Engineer: The target is an XRE family transcriptional regulator from Corallococcus, possibly just one domain of it. The site spans helices, a short strand and adjoining loops.

Target sequence: MARPSSQPAHSQPLASTIGDAARAARTRLGLTQAEMAQRVGLAHAVYSRMERGRMLPRVSTLQRLCGALGVTPDELMGHTPPSDDLPARHQLLLRVRTLDEPQVRALLLLLPESR

Starting minibinder, 72 residues: SFRADANRVAAANDEFESELDLVPIGDGRYRLNEPDVEIEERLTVEVDPAAGTLTLFGKETPMRDTFEIIGQ

The predicted pose of the binder on its target:
Amino acid sequence: MARPSSQPAHSQPLASTIGDAARAARTRLGLTQAEMAQRVGLAHAVYSRMERGRMLPRVSTLQRLCGALGVTPDELMGHTPPSDDLPARHQLLLRVRTLDEPQVRALLLLLPESR
Amino acid sequence: SFRADANRVAAANDEFESELDLVPIGDGRYRLNEPDVEIEERLTVEVDPAAGTLTLFGKETPMRDTFEIIGQ
């Protein structure tokens, strides 16, 4: 069934972008929709509709999604995400979020210099 | 037109905004018209015109989410 041409004529592009990115991130974590919905504090059907692009998260919900999925708002919004996400990378991102400035500076000394 | 028996509504609550395509099923109730969802899995919607709200009911109780109708 084609969506009417009224606003919006299809799933909102932003809602679809966020939904697709959330599904990809959840899948990399190896979690079901039900498990992720519980972590975010959403009903399973509501979370499922969000992943399908049928619901546009407000900013507070987007923040909770980023925290639970281990991603940045840029990644959910479809802005140039890293091309080779690995499960260990997701876990590192989650843990780095809890570090203070000196801890982050020490970690940066261990990493290779970026371009 | 064919669209006369379907209502499209914008609605929001603290967590989400959604545009809902509603098909009347009687007694102030509607079903979400979502072609990628089996008919028996589609959510039911109850509209409260006096409050200016709608409530989504899931097949699994007690899923209930209330939204304010916007875009009038």

Analyst: All structures here are computed, and every effect on binding is a judgment from the modelled interface, not a measurement. Each variant changes the reference, the best binder so far, and is compared with it.

Engineer: What does Val37Glu+Glu40Val do?

Analyst: It is predicted to bind more tightly and becomes the reference. In a binder loop, Val37 only grazes target Arg52, whereas Glu37 rests against it and forms salt bridges with target Arg52 and Arg54. In the binder's first helix, Glu40 has no stable partner, but Val40 packs against target His44 and Ser48. An acid beside arginines and a small hydrophobic contact are both plausible gains, though their shares cannot be separated.

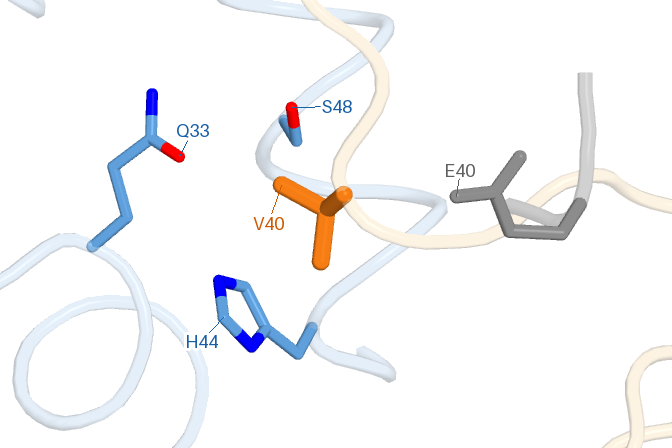
Glu40Val near target Gln33, His44 and Ser48, with the old binder overlaid on the new pose, the old side chain gray, the new orange and target residues blue. These views use one predicted model apiece and draw its polar contacts as dashes; the text goes by what most predictions agree on, which may be fewer bonds.

Engineer: With those carried forward, what about Glu37Tyr+Thr61Tyr?

Analyst: This variant is predicted to bind more weakly. Tyr37 still lies against target Arg52 but cannot form the salt bridges. Binder loop residue 61 goes from brushing target Ala43 to packing against target His44, and binder Val40 gains target Arg49. That packing apparently fails to repay the lost charge.

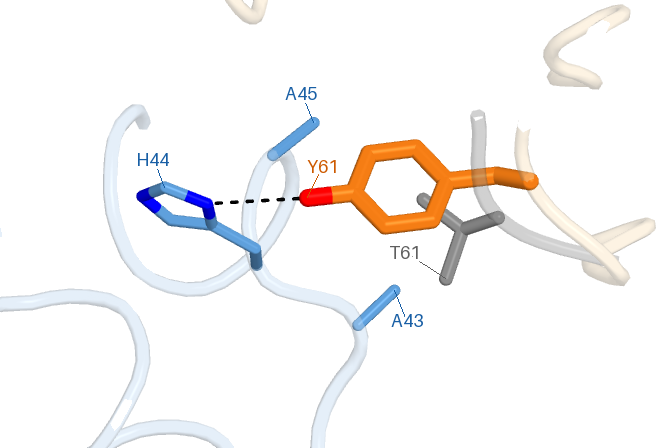
Thr61Tyr beside target Ala43, His44 and Ala45.

Engineer: And Asp14Pro+Glu37Val+Gly58Asp?

Analyst: Weaker binding is predicted for these loop changes. Binder residue 14 stays at the margin, and Asp58 just reaches target Ala43 and Ala45. Val37 loses hold of target Arg52 and Arg54, the likeliest cost, despite gains elsewhere that include a salt bridge from binder Asp36 to target Arg52.

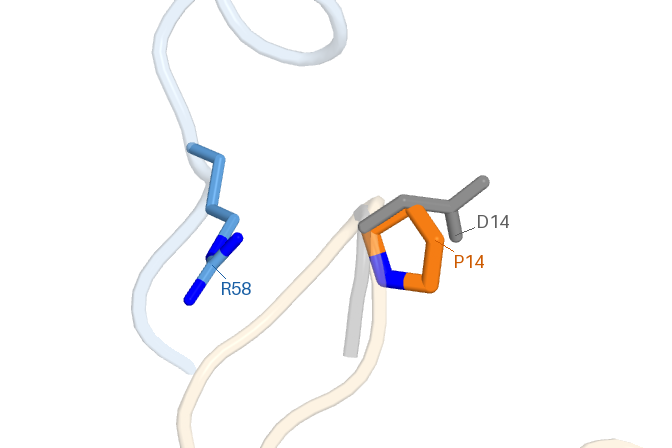
Asp14Pro beside target Arg58.

Engineer: How does Glu37Met+Glu41Tyr fare?

Analyst: It is predicted to bind far more weakly. Met37 gives up the salt bridges and hardly meets target Arg52. In the binder helix, Glu41 only skims target Ala45, while Tyr41 packs and hydrogen-bonds with target His44. Again, new contact at that histidine seems a poor trade for the acid.

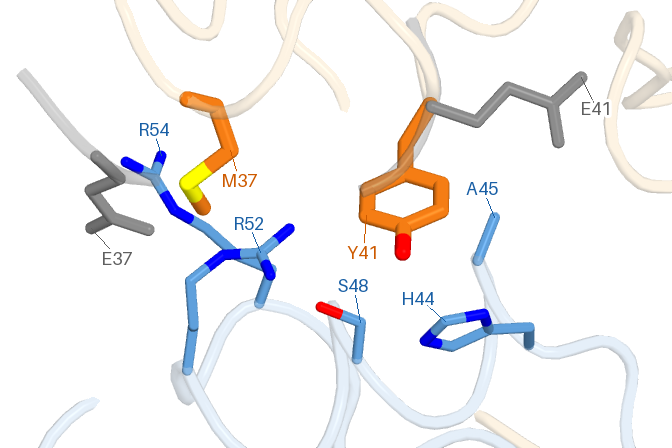
Glu37Met+Glu41Tyr with target His44, Ala45, Ser48, Arg52 and Arg54.

Engineer: What about Phe16Asp+Glu17Phe+Glu34Asp?

Analyst: Predicted binding is much weaker. In the reference's second strand, Phe16 nestles among target Leu42, Val46, Met50, Met55, Pro57 and Thr61, while binder Glu17 pairs with the backbone of target Leu56 and bridges to target Arg58. Binder loop residue Glu34 bridges to target Arg49 and Arg52. The variant cannot be placed reliably, so its contacts are unknown, but a charge in that hydrophobic pocket is probably costly.

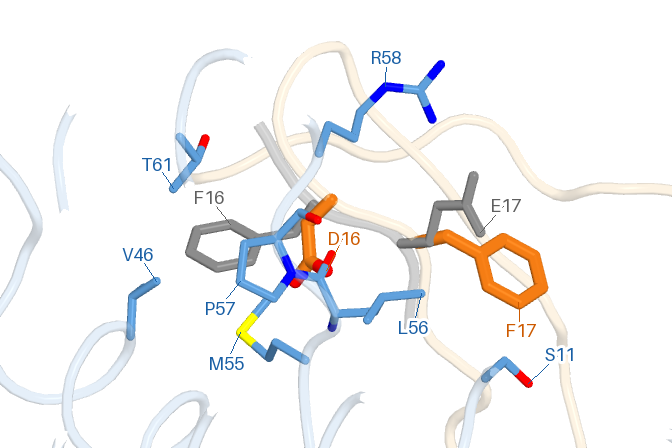
Phe16Asp+Glu17Phe overlaid on the earlier pose, near target Val46, Met55, Leu56, Pro57 and Arg58.

Engineer: And Glu17Lys+Glu19Met?

Analyst: The pair is predicted to bind far more weakly, in a different pose. These binder strand positions lose their bonds to target Leu56, Arg58 and Gln12, and merely brush target His44 and Ala43. Repulsion between Lys17 and target Arg58 may disfavor the original arrangement.

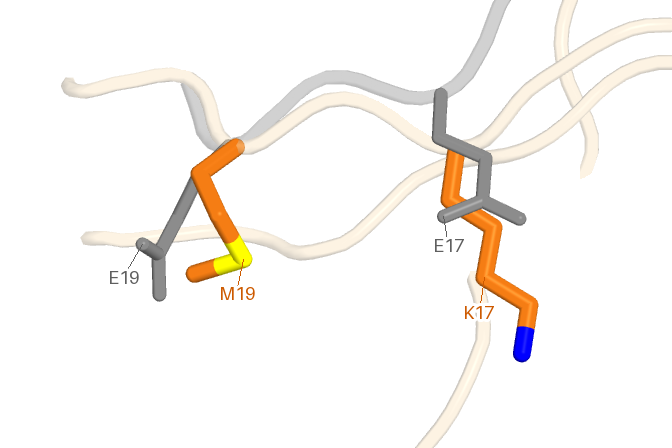
Glu17Lys+Glu19Met, with the old binder overlaid on the new pose.

Engineer: What happens with Glu37Tyr+Ile39Val?

Analyst: The prediction is weaker binding. Tyr37 has no lasting contact here, and binder helix residue 39 has none before or after. That points to the lost salt bridges with target Arg52 and Arg54.

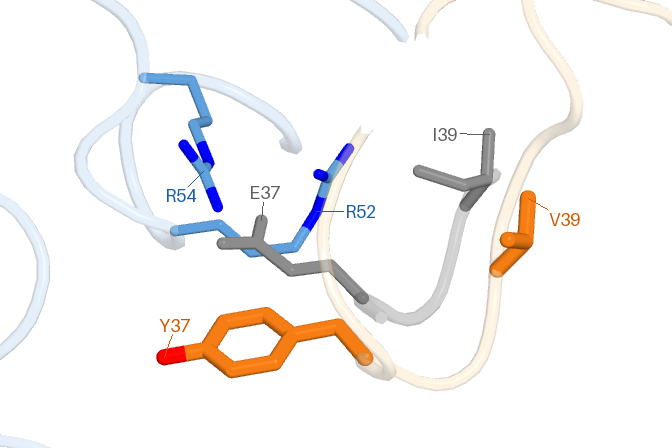
Glu37Tyr+Ile39Val with target Arg52 and Arg54.

Engineer: How about Asp14Glu+Thr61Phe?

Analyst: It is predicted to bind more weakly. Either acid at binder position 14 only grazes target Arg58 and Ser60, and Phe61 loses a faint touch on target Ala43. The contacts do not explain this result.

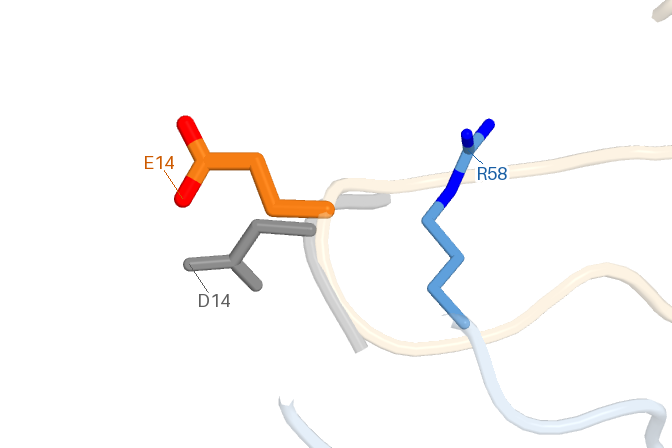
Asp14Glu beside target Arg58.

Engineer: And Glu15Arg+Ile39Ser+Glu41Asp?

Analyst: Together they weaken predicted binding. In the binder loop, Arg15 keeps the backbone hydrogen bonds to target Arg58 and Thr61 and adds packing against target Leu42. However, it replaces a salt bridge to target Arg64 with a like charge, a likely penalty. The two helix changes make only glancing contact, and new packing by binder Leu43 and Asp65 does not appear to compensate.

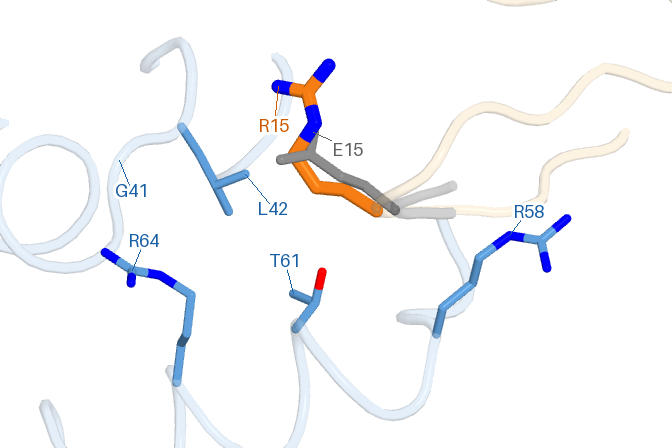
Glu15Arg among target Gly41, Leu42, Arg58, Thr61 and Arg64.

Engineer: What does Glu17Asp+Glu38Gln+Phe67Tyr do?

Analyst: This one is predicted to bind more weakly. Asp17 retains the bonds to target Leu56 and Arg58, and Tyr67, in the binder's sixth strand, still rests on target Met55. Helix residue Gln38 loses only a slight touch on target Arg52, so the contacts offer no clear cause.

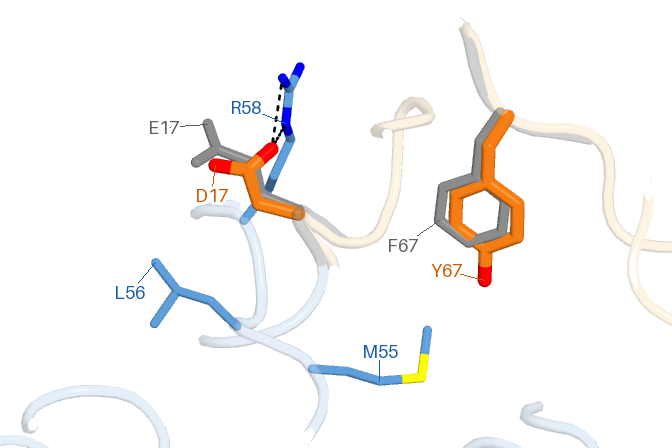
Glu17Asp+Phe67Tyr with target Met55, Leu56 and Arg58.

Engineer: What about Phe16Ser+Ser18Glu?

Analyst: Much weaker binding is predicted, and the pose shifts. Of the target pocket, small, polar Ser16 reaches only Met55. Along the binder strand, Glu18 trades a hydrogen bond to the backbone of target Arg54 for a salt bridge with target Arg49 and packing on Met55. Binder Phe67 leaves that methionine, and binder Arg8 approaches the like charge of target Arg54. The emptied pocket is probably the main loss.

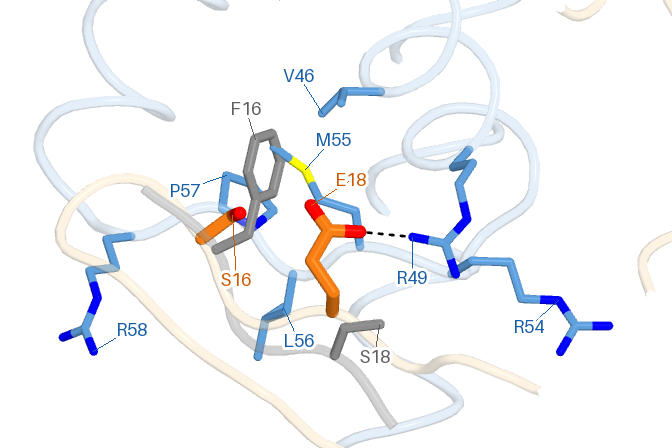
Phe16Ser+Ser18Glu near target Val46, Arg49, Arg54, Met55 and Pro57.

Engineer: And Ala12Tyr+Glu15Trp?

Analyst: It is predicted to bind far more weakly, also with a shifted pose. Residue 12, in the binder's first strand, scarcely meets target Arg58 either way. Trp15 keeps the backbone bonds and lies against target Leu42, Thr61 and Arg64, but the salt bridge is gone. Bulk seems no substitute for charge pairing here.

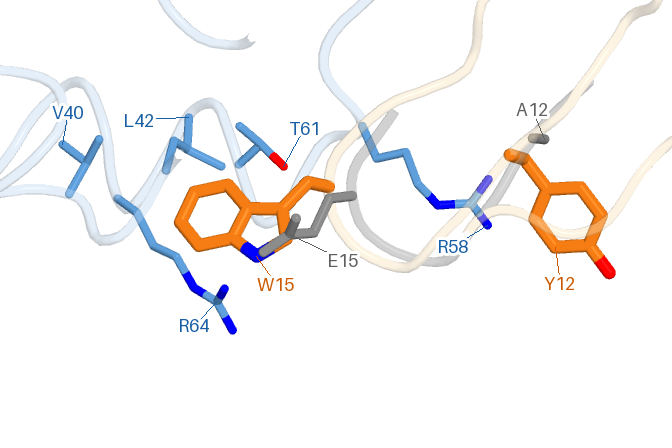
Ala12Tyr+Glu15Trp with target Val40, Leu42, Arg58, Thr61 and Arg64.

Engineer: How does Asn13Ile+Asp14Gln+Glu17Asp fare?

Analyst: Binding is predicted to be far weaker. In the reference, loop residue Asn13 makes a backbone hydrogen bond to target Arg58, which binder Asp14 brushes and binder Glu17 bridges. Altering them together may unsettle this region, but no reliable pose is available to show how.

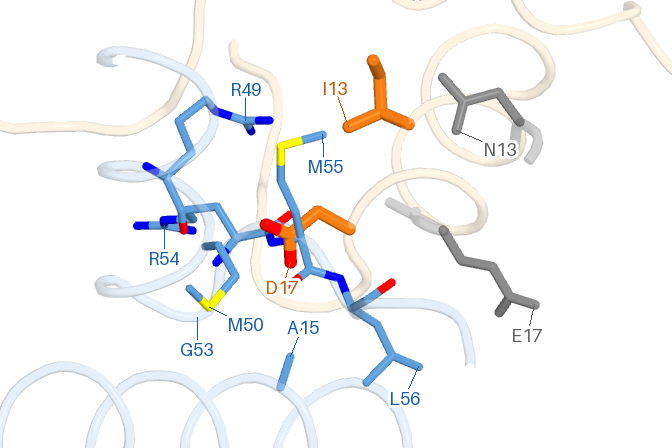
Asn13Ile+Glu17Asp overlaid on the earlier pose, near target Arg49, Met50, Arg54, Met55 and Leu56.

Engineer: What happens with Val40Ala+Asp65Thr?

Analyst: The variant is predicted to bind much more weakly. Ala40 loses valine's packing against target His44 and Ser48, while binder strand residue 65 only skims target Val46 in both designs. Alanine may be too short to seat the helix.

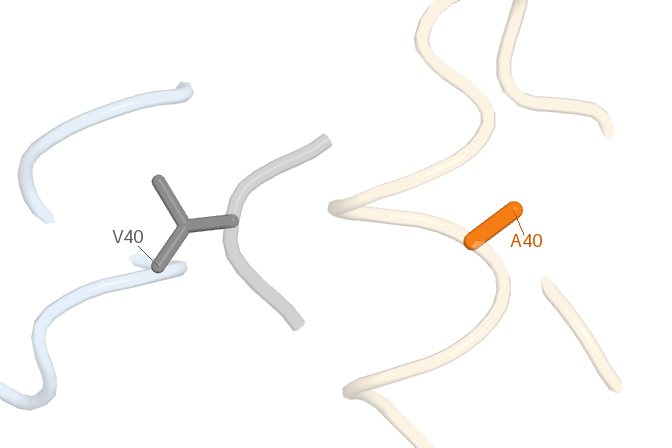
Val40Ala, with the old binder overlaid on the new pose.

Engineer: And Asn13Asp+Glu15Ser+Phe16Met?

Analyst: Predicted binding is weaker. The backbone hydrogen bonds from binder positions 13 and 15 survive, but Ser15 cannot bridge to target Arg64. Met16 keeps the pocket contacts except target Thr61. Staying hydrophobic may be why this variant suffers less than those with aspartate or serine there.

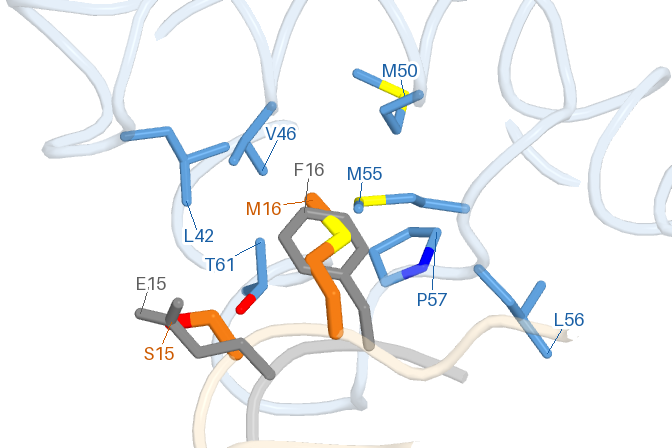
Glu15Ser+Phe16Met near target Leu42, Val46, Met50, Met55, Pro57 and Thr61.

Engineer: What about Ala10Glu+Glu17Val+Gly52Asn?

Analyst: It is predicted to bind more tightly and becomes the reference. All three changes lie in binder strands. Glu10 now grazes target Gln12, and position 52 still has no stable contact. Val17 loses the salt bridge to target Arg58 but keeps the backbone pairing with target Leu56. Elsewhere, binder Glu37 gains a hydrogen bond to target Ser48, binder Val40 packs against target Arg49, and binder Ser18 loses its bond to target Arg54. Valine's preference for strands may help, though no change is isolated.

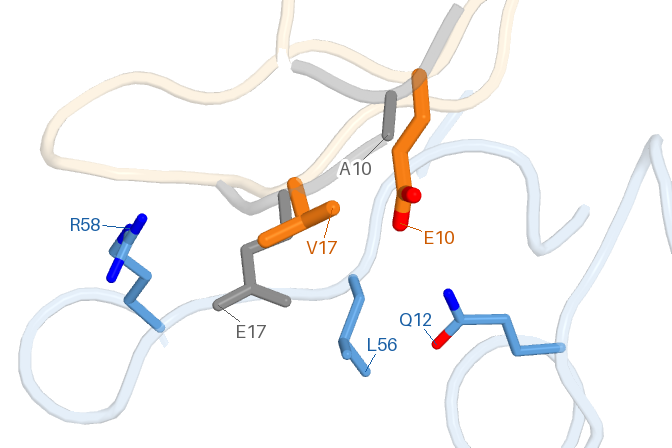
Ala10Glu+Glu17Val with target Gln12, Leu56 and Arg58.

Engineer: From that reference, what does Glu19Thr+Glu60Met do?

Analyst: It is predicted to bind more weakly. Thr19 keeps the backbone bonds to target Arg49 and Arg54 but loses packing against target His10 and a hydrogen bond to target Gln12, perhaps for lack of reach. Binder loop residue 60 has no stable partner either way. Binder Glu37 and Ile39 also lose contacts, although Val40 gains one with target His44.

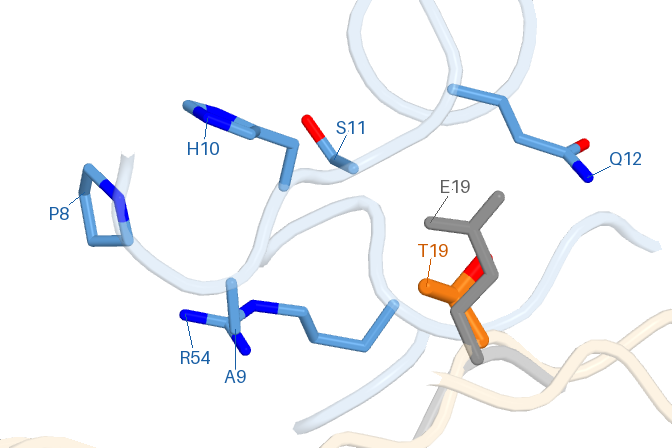
Glu19Thr near target His10, Gln12 and Arg54.

Engineer: Which design is best overall?

Analyst: The one carrying Ala10Glu+Glu17Val+Val37Glu+Glu40Val+Gly52Asn. It is predicted to bind far more tightly than the start, with a confidently modelled interface.

Final sequence: SFRADANRVEAANDEFVSELDLVPIGDGRYRLNEPDEEIVERLTVEVDPAANTLTLFGKETPMRDTFEIIGQ

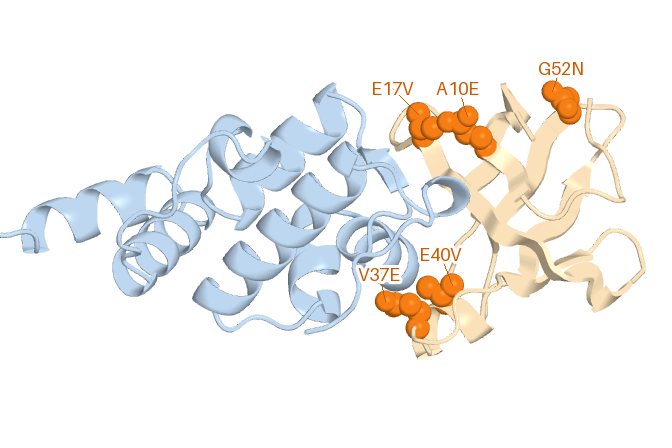
The final complex, with the target pale blue, the binder pale orange and side chains that differ from the start as orange spheres.

Engineer: So what does this target want from a binder?

Analyst: The predictions favor a large hydrophobic anchor, binder Phe16, in the pocket around target Val46, Met50 and Met55, on a strand that pairs with the target's backbone. Binder position 17 can keep that pairing with valine and needs no salt bridge. They also favor binder glutamates at 15 for target Arg64, at 37 for target Arg52 and at 19 for target His10 and Gln12, with binder Glu34 retained beside target Arg49 and valine at 40 for helix packing.

Because the changes come in groups, these preferences are inferences. The predictions argue against small polar or charged residues at binder position 16, positive charge at 15 or 17, alanine at 40, and trading the acids at 15 or 37 for uncharged side chains.